Student: The target is a histidine phosphatase family protein from Bacillota: MKIYLIRHGETDWNRQGRFQGREDIALNENGLLQAKRCAAALSNDRFEAVITSPLVRARRTGEIIAEHLGINKLIVEEGITERDFSKVSGLTPFEREAFYASGEKDDKEPWEKLCDRMLESMYKYAKQFSKEDIIMVSHGASINSVLSVISSGKTGTGKIILKNTCINIIHFEHGKFRLGEYNLTSEEYIALKQGMNIG

The starting nanobody is: QLQLVESGGGLVQAGGSLRLSCTASGSAQLMGWFRQGPGKEREFVASINYDSTYIYYVDSVKGRFTISRDNAKNTLYLQMNSLKSEDTAVYYCAAVNADETLDTLHWGKGTRVTVSS

Here is the predicted structure of the unmutated complex.
Amino acid sequence: MKIYLIRHGETDWNRQGRFQGREDIALNENGLLQAKRCAAALSNDRFEAVITSPLVRARRTGEIIAEHLGINKLIVEEGITERDFSKVSGLTPFEREAFYASGEKDDKEPWEKLCDRMLESMYKYAKQFSKEDIIMVSHGASINSVLSVISSGKTGTGKIILKNTCINIIHFEHGKFRLGEYNLTSEEYIALKQGMNIG
Amino acid sequence: QLQLVESGGGLVQAGGSLRLSCTASGSAQLMGWFRQGPGKEREFVASINYDSTYIYYVDSVKGRFTISRDNAKNTLYLQMNSLKSEDTAVYYCAAVNADETLDTLHWGKGTRVTVSS
């Protein structure tokens, strides 16, 4: 079976470069359009369920996808919530620069804890839906942590910028995860399904 | 590898005007200006996002300075009017493409502005 791990659509804080973390920022107009395009790109595939983070940007992205695909099973999963950025949540890159320069302690969620809860959630649903593909809608830092672990550090955290509504295809075979194509735009996913080389 | 080159600094009398420019080697989501006066820490001046919908100024320059950008030229501007001696500093261009997935801040080498009384 496969997990389609998808980053939520764009928010205004994405456009500002603000870390969102646990702040419950909604999709902007472009984010809603991105979610609809993503749903259309998936329309020729079958999925048993859509699992989302509880945060509205991920939940709303998942709802749009589920509605377009006619998927009745929508599940909210706390374990795939974004990394808690604590004191740097809501800060722009320039404000974060000032924060780091001050020497003030950064209390953000440990990366290992993020990895563990993400993979635990993915194992749970991969076992529950062992013969069907599923969609999981999550966030930038949380998805990158998974890519890092399952690729043995070849990609993910510290190495790539994940696009809003990017599709990351993760195979679950013999109790193990294997990274397929990742960070696909809706257009790149369509091209992949048509048998075109995308790079 | 985003490279930033500032220009337009110089000597100007109090009450005068200068326009700073910063040319980037590629596009950036967020661009801004910082400055460092004699014996002071580097401070934020202004920032602007890619489509100019989010623009911010430090209080001391509001109404006197205007930040803008030309994305076709990858160029950032700072129009400085009603200059004061307190505005004397090296002005640095800064740029970033960042969110929770990756955070990399790039700096120019700076351009000197001297405001004489």
């Amino acid at each position: 079976m496969k997990i389609y791990l998808i980053r939520h659509g764009e928010t205004d804080w994405n456009r500002q470069g603000r870390f969102q973390g646990r702040e419950d920022i909604a999709l902007n107009e472009n984010g809603l359009l991105q979610a609809k395009r993503c749903a259309a790109a998936l329309s020729n595939d079958r999925f048993e369920a859509v699992i989302t983070s509880p945060l509205v940007r991920a939940r709303r992205t998942g709802e749009i996808i589920a509605e377009h695909l006619g998927i009745n099973k929508l599940i909210v999963e706390e374990g795939i919530t974004e990394r808690d950025f604590s004191k740097v949540s809501g800060l722009t890159p320039f404000e974060r620069e000032a924060f780091y320069a001050s020497g003030e302690k950064d209390d953000k969620e440990p990366w290992e804890k993020l990895c563990d809860r993400m993979l635990e959630s993915m194992y749970k649903y991969a076992k529950q839906f062992s013969k069907e593909d599923i969609i999981m809608v999550s966030h930038g830092a949380s998805i990158n942590s998974v890519l890092s672990v399952i690729s043995s550090g070849k990609t993910g955290t510290g190495k790539i910028i994940l696009k809003n509504t990017c599709i990351n295809i993760i195979h679950f075979e013999h109790g193990k995860f294997r990274l397929g194509e990742y960070n696909l735009t809706s257009e790149e996913y369509i091209a992949l399904k048509q048998g075109m080389n995308i790079g | 590898q985003l490279q930033l080159v500032e220009s337009g600094g110089g000597l100007v009398q109090a009450g005068g005007s200068l326009r700073l420019s910063c040319t980037a080697s590629g596009s950036a989501q967020l661009m801004g200006w910082f400055r460092q006066g004699p014996g002071k820490e580097r401070e934020f001046v202004a920032s602007i996002n890619y489509d100019s919908t989010y623009i911010y100024y430090v209080d001391s320059v509001k109404g006197r300075f205007t930040i803008s950008r030309d994305n076709a030229k990858n160029t950032l501007y700072l129009q400085m009017n009603s200059l004061k001696s307190e505005d004397t500093a090296v002005y640095y261009c800064a740029a970033v493409n960042a969110d929770e997935t990756l955070d990399t801040l790039h700096w120019g080498k700076g351009t000197r502005v001297t405001v004489s009384s």

Tutor: All the structures and effects on binding we discuss are computed predictions, not measurements.

Student: Numbering each chain sequentially, what does the binder replacement E100→Y do?

Tutor: It is expected to hurt. E100 forms a salt bridge with target R7, hydrogen-bonds to the Q20 backbone and rests against F19 and F85. The tyrosine variant cannot be placed reliably, so blaming the lost charge is only an inference. The starting design remains the parent, the best so far.

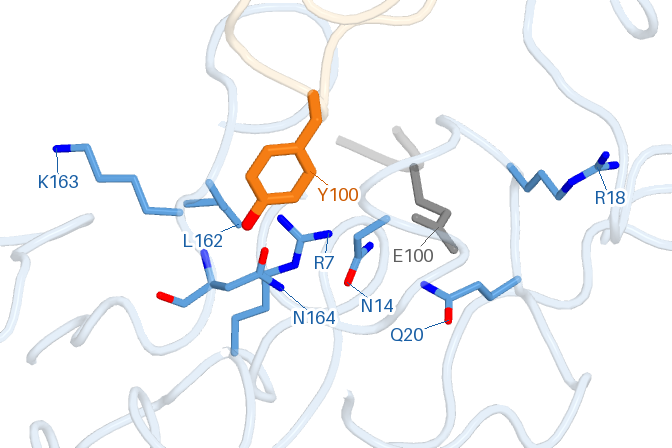
E100→Y laid onto the parent's pose near target R7 and Q20, with the old side chain gray, the new one orange and target residues blue. Dashes in these pictures mark polar contacts in a single prediction; the text counts only contacts that most of the models share.

Student: What about A98→P?

Tutor: This step is expected to help. Alanine only grazes target G17 and R96, whereas proline sits against G17 and P93. Binder D103 also shifts its packing from target F19 to P93. The ring probably adds contact surface and may steady the loop. This becomes the parent.

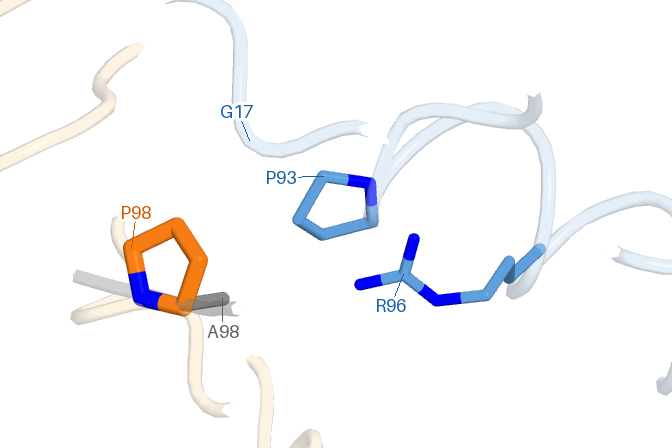
A98→P beside target G17, P93 and R96.

Student: And E100→Y with that proline present?

Tutor: Again it is expected to hurt. Tyrosine hydrogen-bonds to target N14 and touches F19, F85 and A141, but gives up glutamate's salt bridge to R7 and hydrogen bond to the G140 backbone. Those seem worth more, even with the target's negative E82 close to the glutamate.

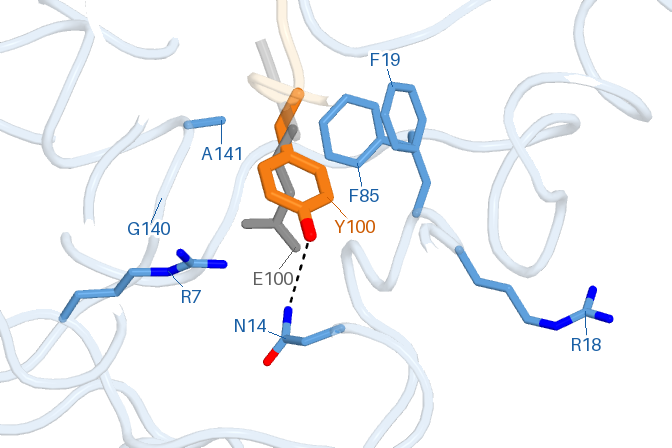
E100→Y among target R7, N14, F19, F85 and A141.

Student: How does E100→T fare?

Tutor: It is expected to hurt badly, and no dependable pose emerges. Threonine is neutral and probably too short to reach target R7 as glutamate does.

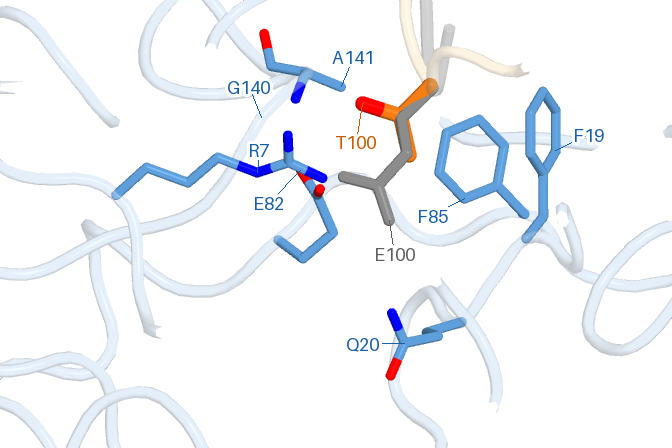
E100→T near target R7, E82, F85 and G140.

Student: What happens with L105→F?

Tutor: Little change is expected, so leucine stays. Both side chains lie against target F94 and E97. Phenylalanine also reaches P93, but binder A94 loses target F94 and binder W107 loses target E97. The gain and losses may cancel.

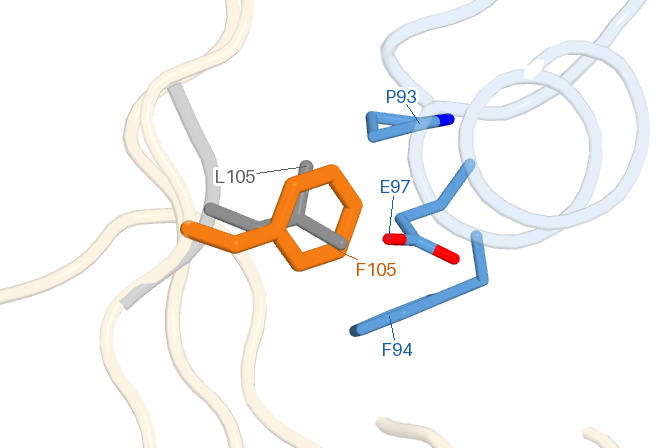
L105→F beside target P93, F94 and E97.

Student: What does E100→I do?

Tutor: That replacement is expected to hurt severely, leaving the binding pose uncertain. Isoleucine's hydrocarbon side chain can neither pair with target R7 nor hydrogen-bond to G140, which may be why.

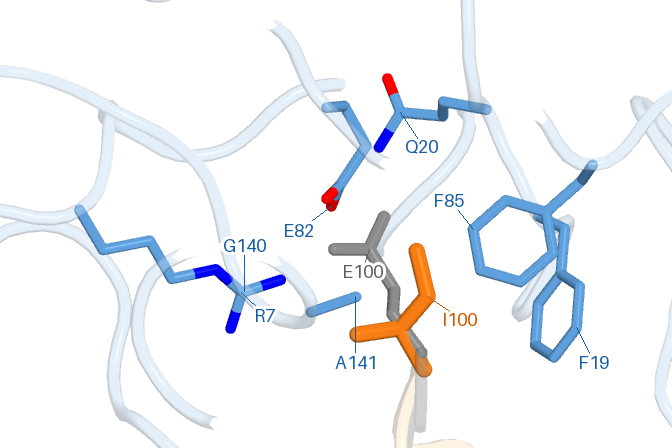
E100→I near target R7, F19, F85 and G140.

Student: And N49→M?

Tutor: It is expected to hurt a great deal. Asparagine hydrogen-bonds to the backbone of target R15. The variant has no trustworthy pose, but methionine is longer and lacks the amide, so it plausibly spoils a close polar fit.

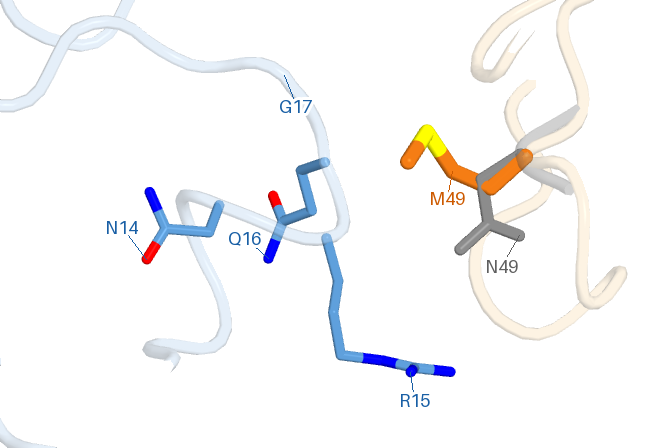
N49→M laid onto the parent's pose near target R15 and Q16.

Student: What comes of G32→P?

Tutor: This is expected to hurt sharply. Glycine only brushes target F94, and the variant cannot be placed with confidence, so contacts explain little. Proline may distort the nanobody strand here, since it restricts the backbone and removes a hydrogen-bond donor.

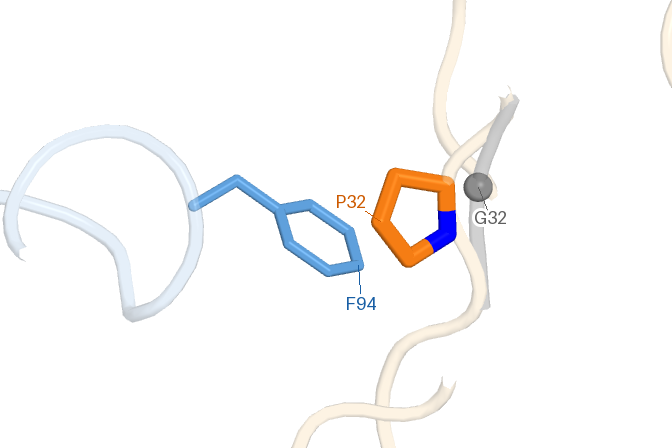
G32→P laid onto the parent's pose near target F94.

Student: How about L105→K?

Tutor: It is expected to hurt. Lysine keeps leucine's contacts with target F94 and E97, adds a salt bridge to E97, and meets P93 through packing and a backbone hydrogen bond. Binder R42 and T101 also gain polar links to target E97 and N144, respectively. These gains don't explain the result, though stripping water from lysine could be costly.

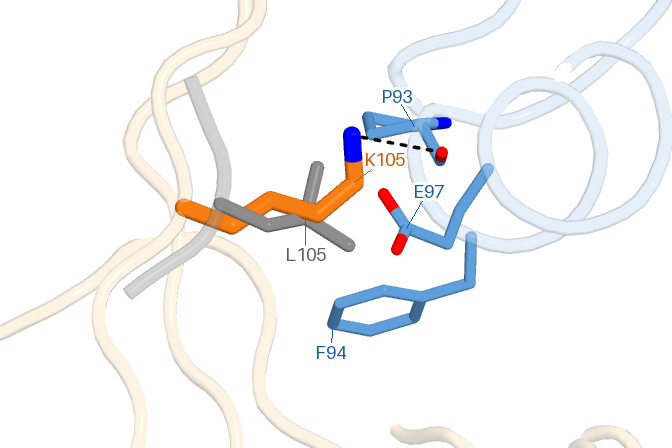
L105→K beside target P93, F94 and E97.

Student: What is the prediction for E100→S?

Tutor: Serine is expected to hurt greatly, and the complex has no reliable arrangement. Its small hydroxyl side chain presumably lacks the reach and charge that let glutamate engage target R7 and G140.

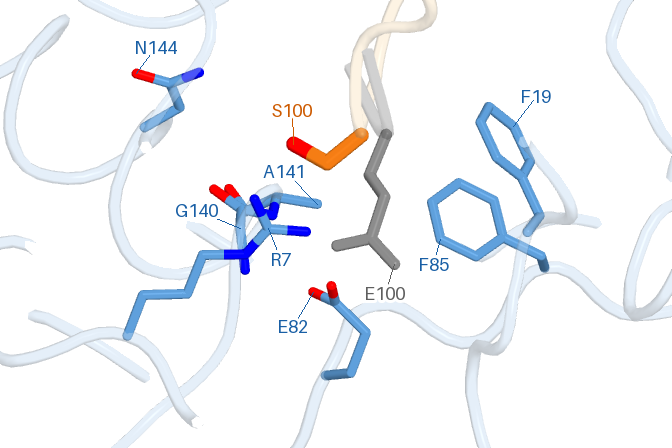
E100→S near target R7, G140 and N144.

Student: And D51→W?

Tutor: It is expected to hurt badly. Aspartate forms a salt bridge with target R15, which the bulky, neutral tryptophan cannot make. Without a credible pose, lost charge and crowding both remain possible causes.

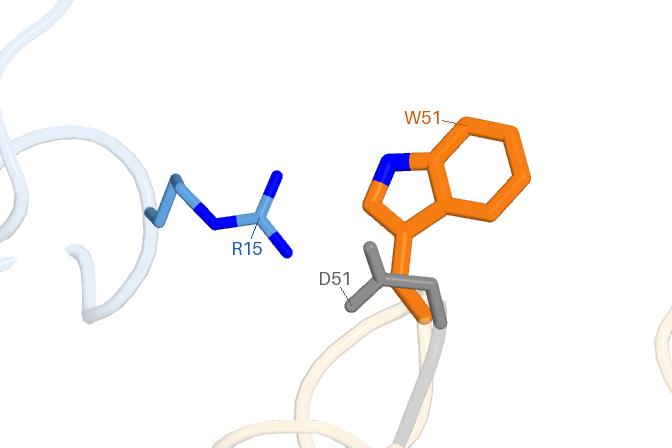
D51→W laid onto the parent's pose near target R15.

Student: What does L30→F do?

Tutor: This replacement is expected to help. Leucine touches target P93 and F94, and phenylalanine keeps both while extending to R15, Q16 and G17. Its broad ring appears to bridge these stretches of the target. Elsewhere, binder R42 gains a salt bridge to target E97, while binder A94 and P98 lose target F94 and G17, respectively. The parent now carries F30 and P98.

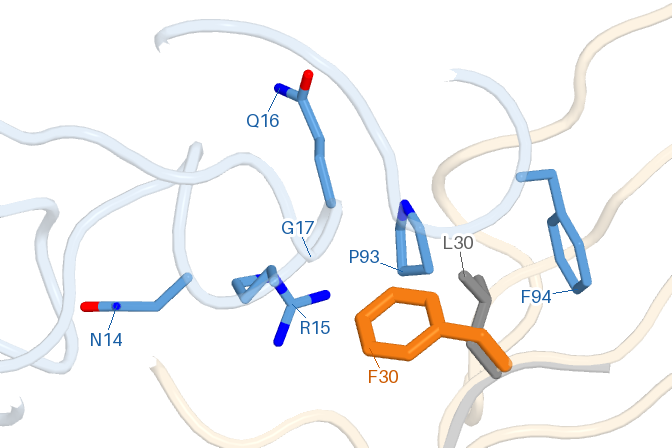
L30→F among target R15, Q16, G17, P93 and F94.

Student: What about D103→N?

Tutor: It is expected to help, and it joins the parent. Aspartate's salt bridge with target R96 becomes a hydrogen bond from a neutral amide of similar size. Meanwhile, binder E100 loses its salt bridge to target R7, escapes the like charge of E82, and packs against and hydrogen-bonds to N144. The loop may settle better with less negative charge.

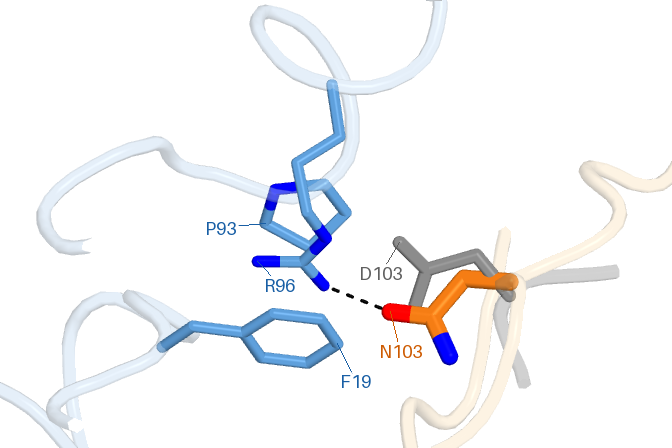
D103→N beside target F19, P93 and R96.

Student: How does Y50→E fare?

Tutor: It is expected to make essentially no difference, so the parent stands. Neither residue makes lasting contact with the target, which probably explains the tolerance.

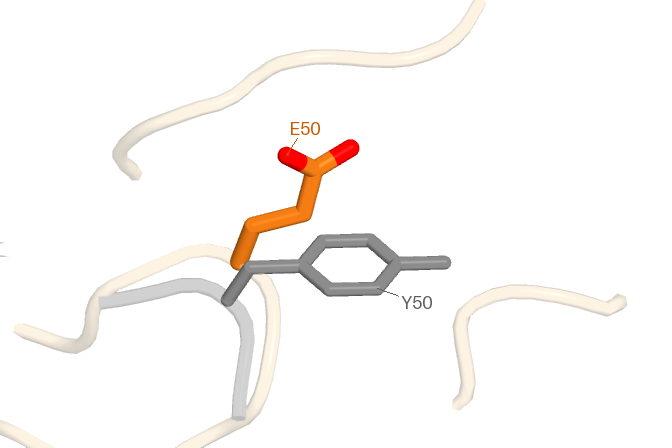
Y50→E, with no target residue near enough to draw.

Student: And M31→Y?

Tutor: This step is expected to hurt severely. Both residues merely skim target F94, and binder E100 gains contact with target F85, so the contacts offer no explanation. Tyrosine might disturb the nanobody's own packing.

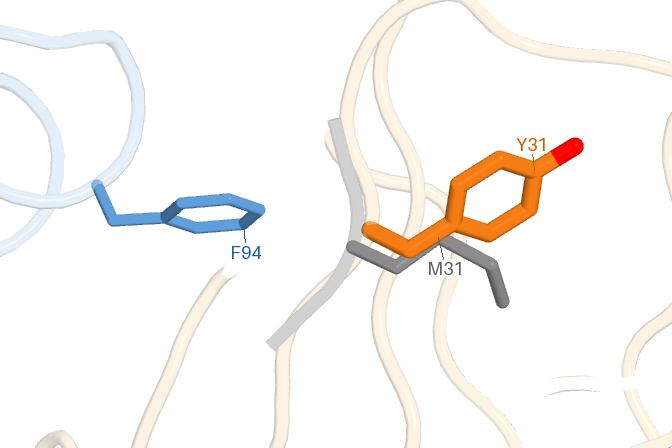
M31→Y near target F94.

Student: What does E100→Y do in the current parent?

Tutor: It is still expected to hurt. Glutamate here touches target A141 and N144, hydrogen-bonding to the latter. Tyrosine instead hydrogen-bonds to R7 and lies against R7, G140 and A141. Since this parent already lacks the R7 salt bridge, that bridge alone cannot explain the preference for glutamate, whose flexible, charged side chain may suit this polar site more generally.

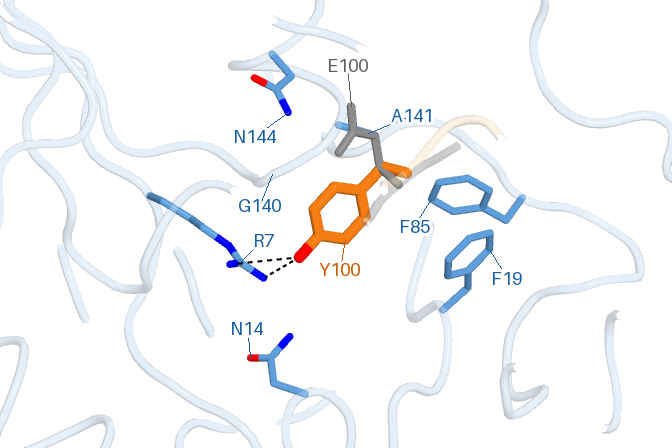
E100→Y among target R7, G140, A141 and N144.

Student: What about D51→L?

Tutor: It is expected to hurt greatly, with no dependable pose. Leucine is much nearer aspartate's size than tryptophan is, so the lost salt bridge to target R15 looks a likelier shared cause than bulk.

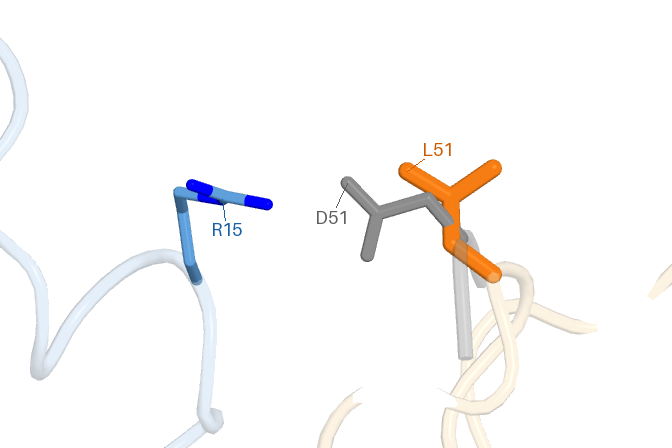
D51→L near target R15.

Student: Which design comes out best overall?

Tutor: L30→F/A98→P/D103→N is predicted to bind far better than the start, with moderate confidence in its modelled interface. Its sequence is: QLQLVESGGGLVQAGGSLRLSCTASGSAQFMGWFRQGPGKEREFVASINYDSTYIYYVDSVKGRFTISRDNAKNTLYLQMNSLKSEDTAVYYCAAVNPDETLNTLHWGKGTRVTVSS

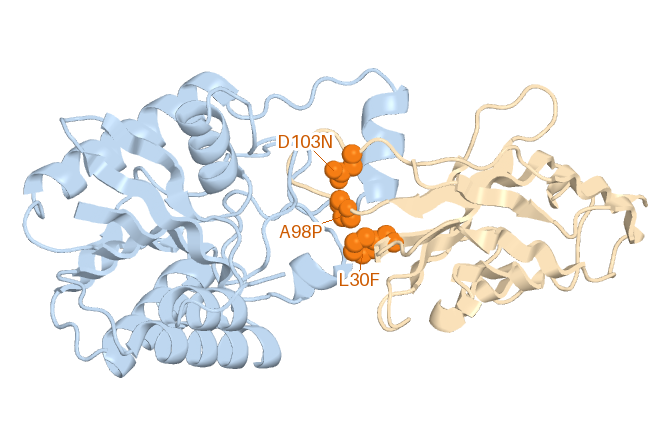
The whole final complex, with the target pale blue, the binder pale orange and side chains that differ from the start as orange spheres.

Student: What does this target want from a binder?

Tutor: The predictions favor a largely nonpolar cover over target P93 and F94, supplied by binder F30, F34, F44, S47, V96, P98 and L105, with L105 and W107 against target E97. Proline suits position 98, and an aromatic ring at 30 extends the cover to target R15 through G17.

Around it they favor specific polar partners: an amide at 49 for the backbone of target R15, an acid at 51 for its side chain, and a neutral amide at 103 for target R96. Binder T53, Y54 and Y56 also meet the stretch from target R15 to R18, though they are untested. At 100, beside target A141 and N144, glutamate beats every alternative tried.

They disfavor hydrophobic replacements at 49 and 51, short or branched neutral residues at 100 and, less strongly, tyrosine there or lysine at 105. They also favor leaving M31 and G32 alone, however little those touch the target.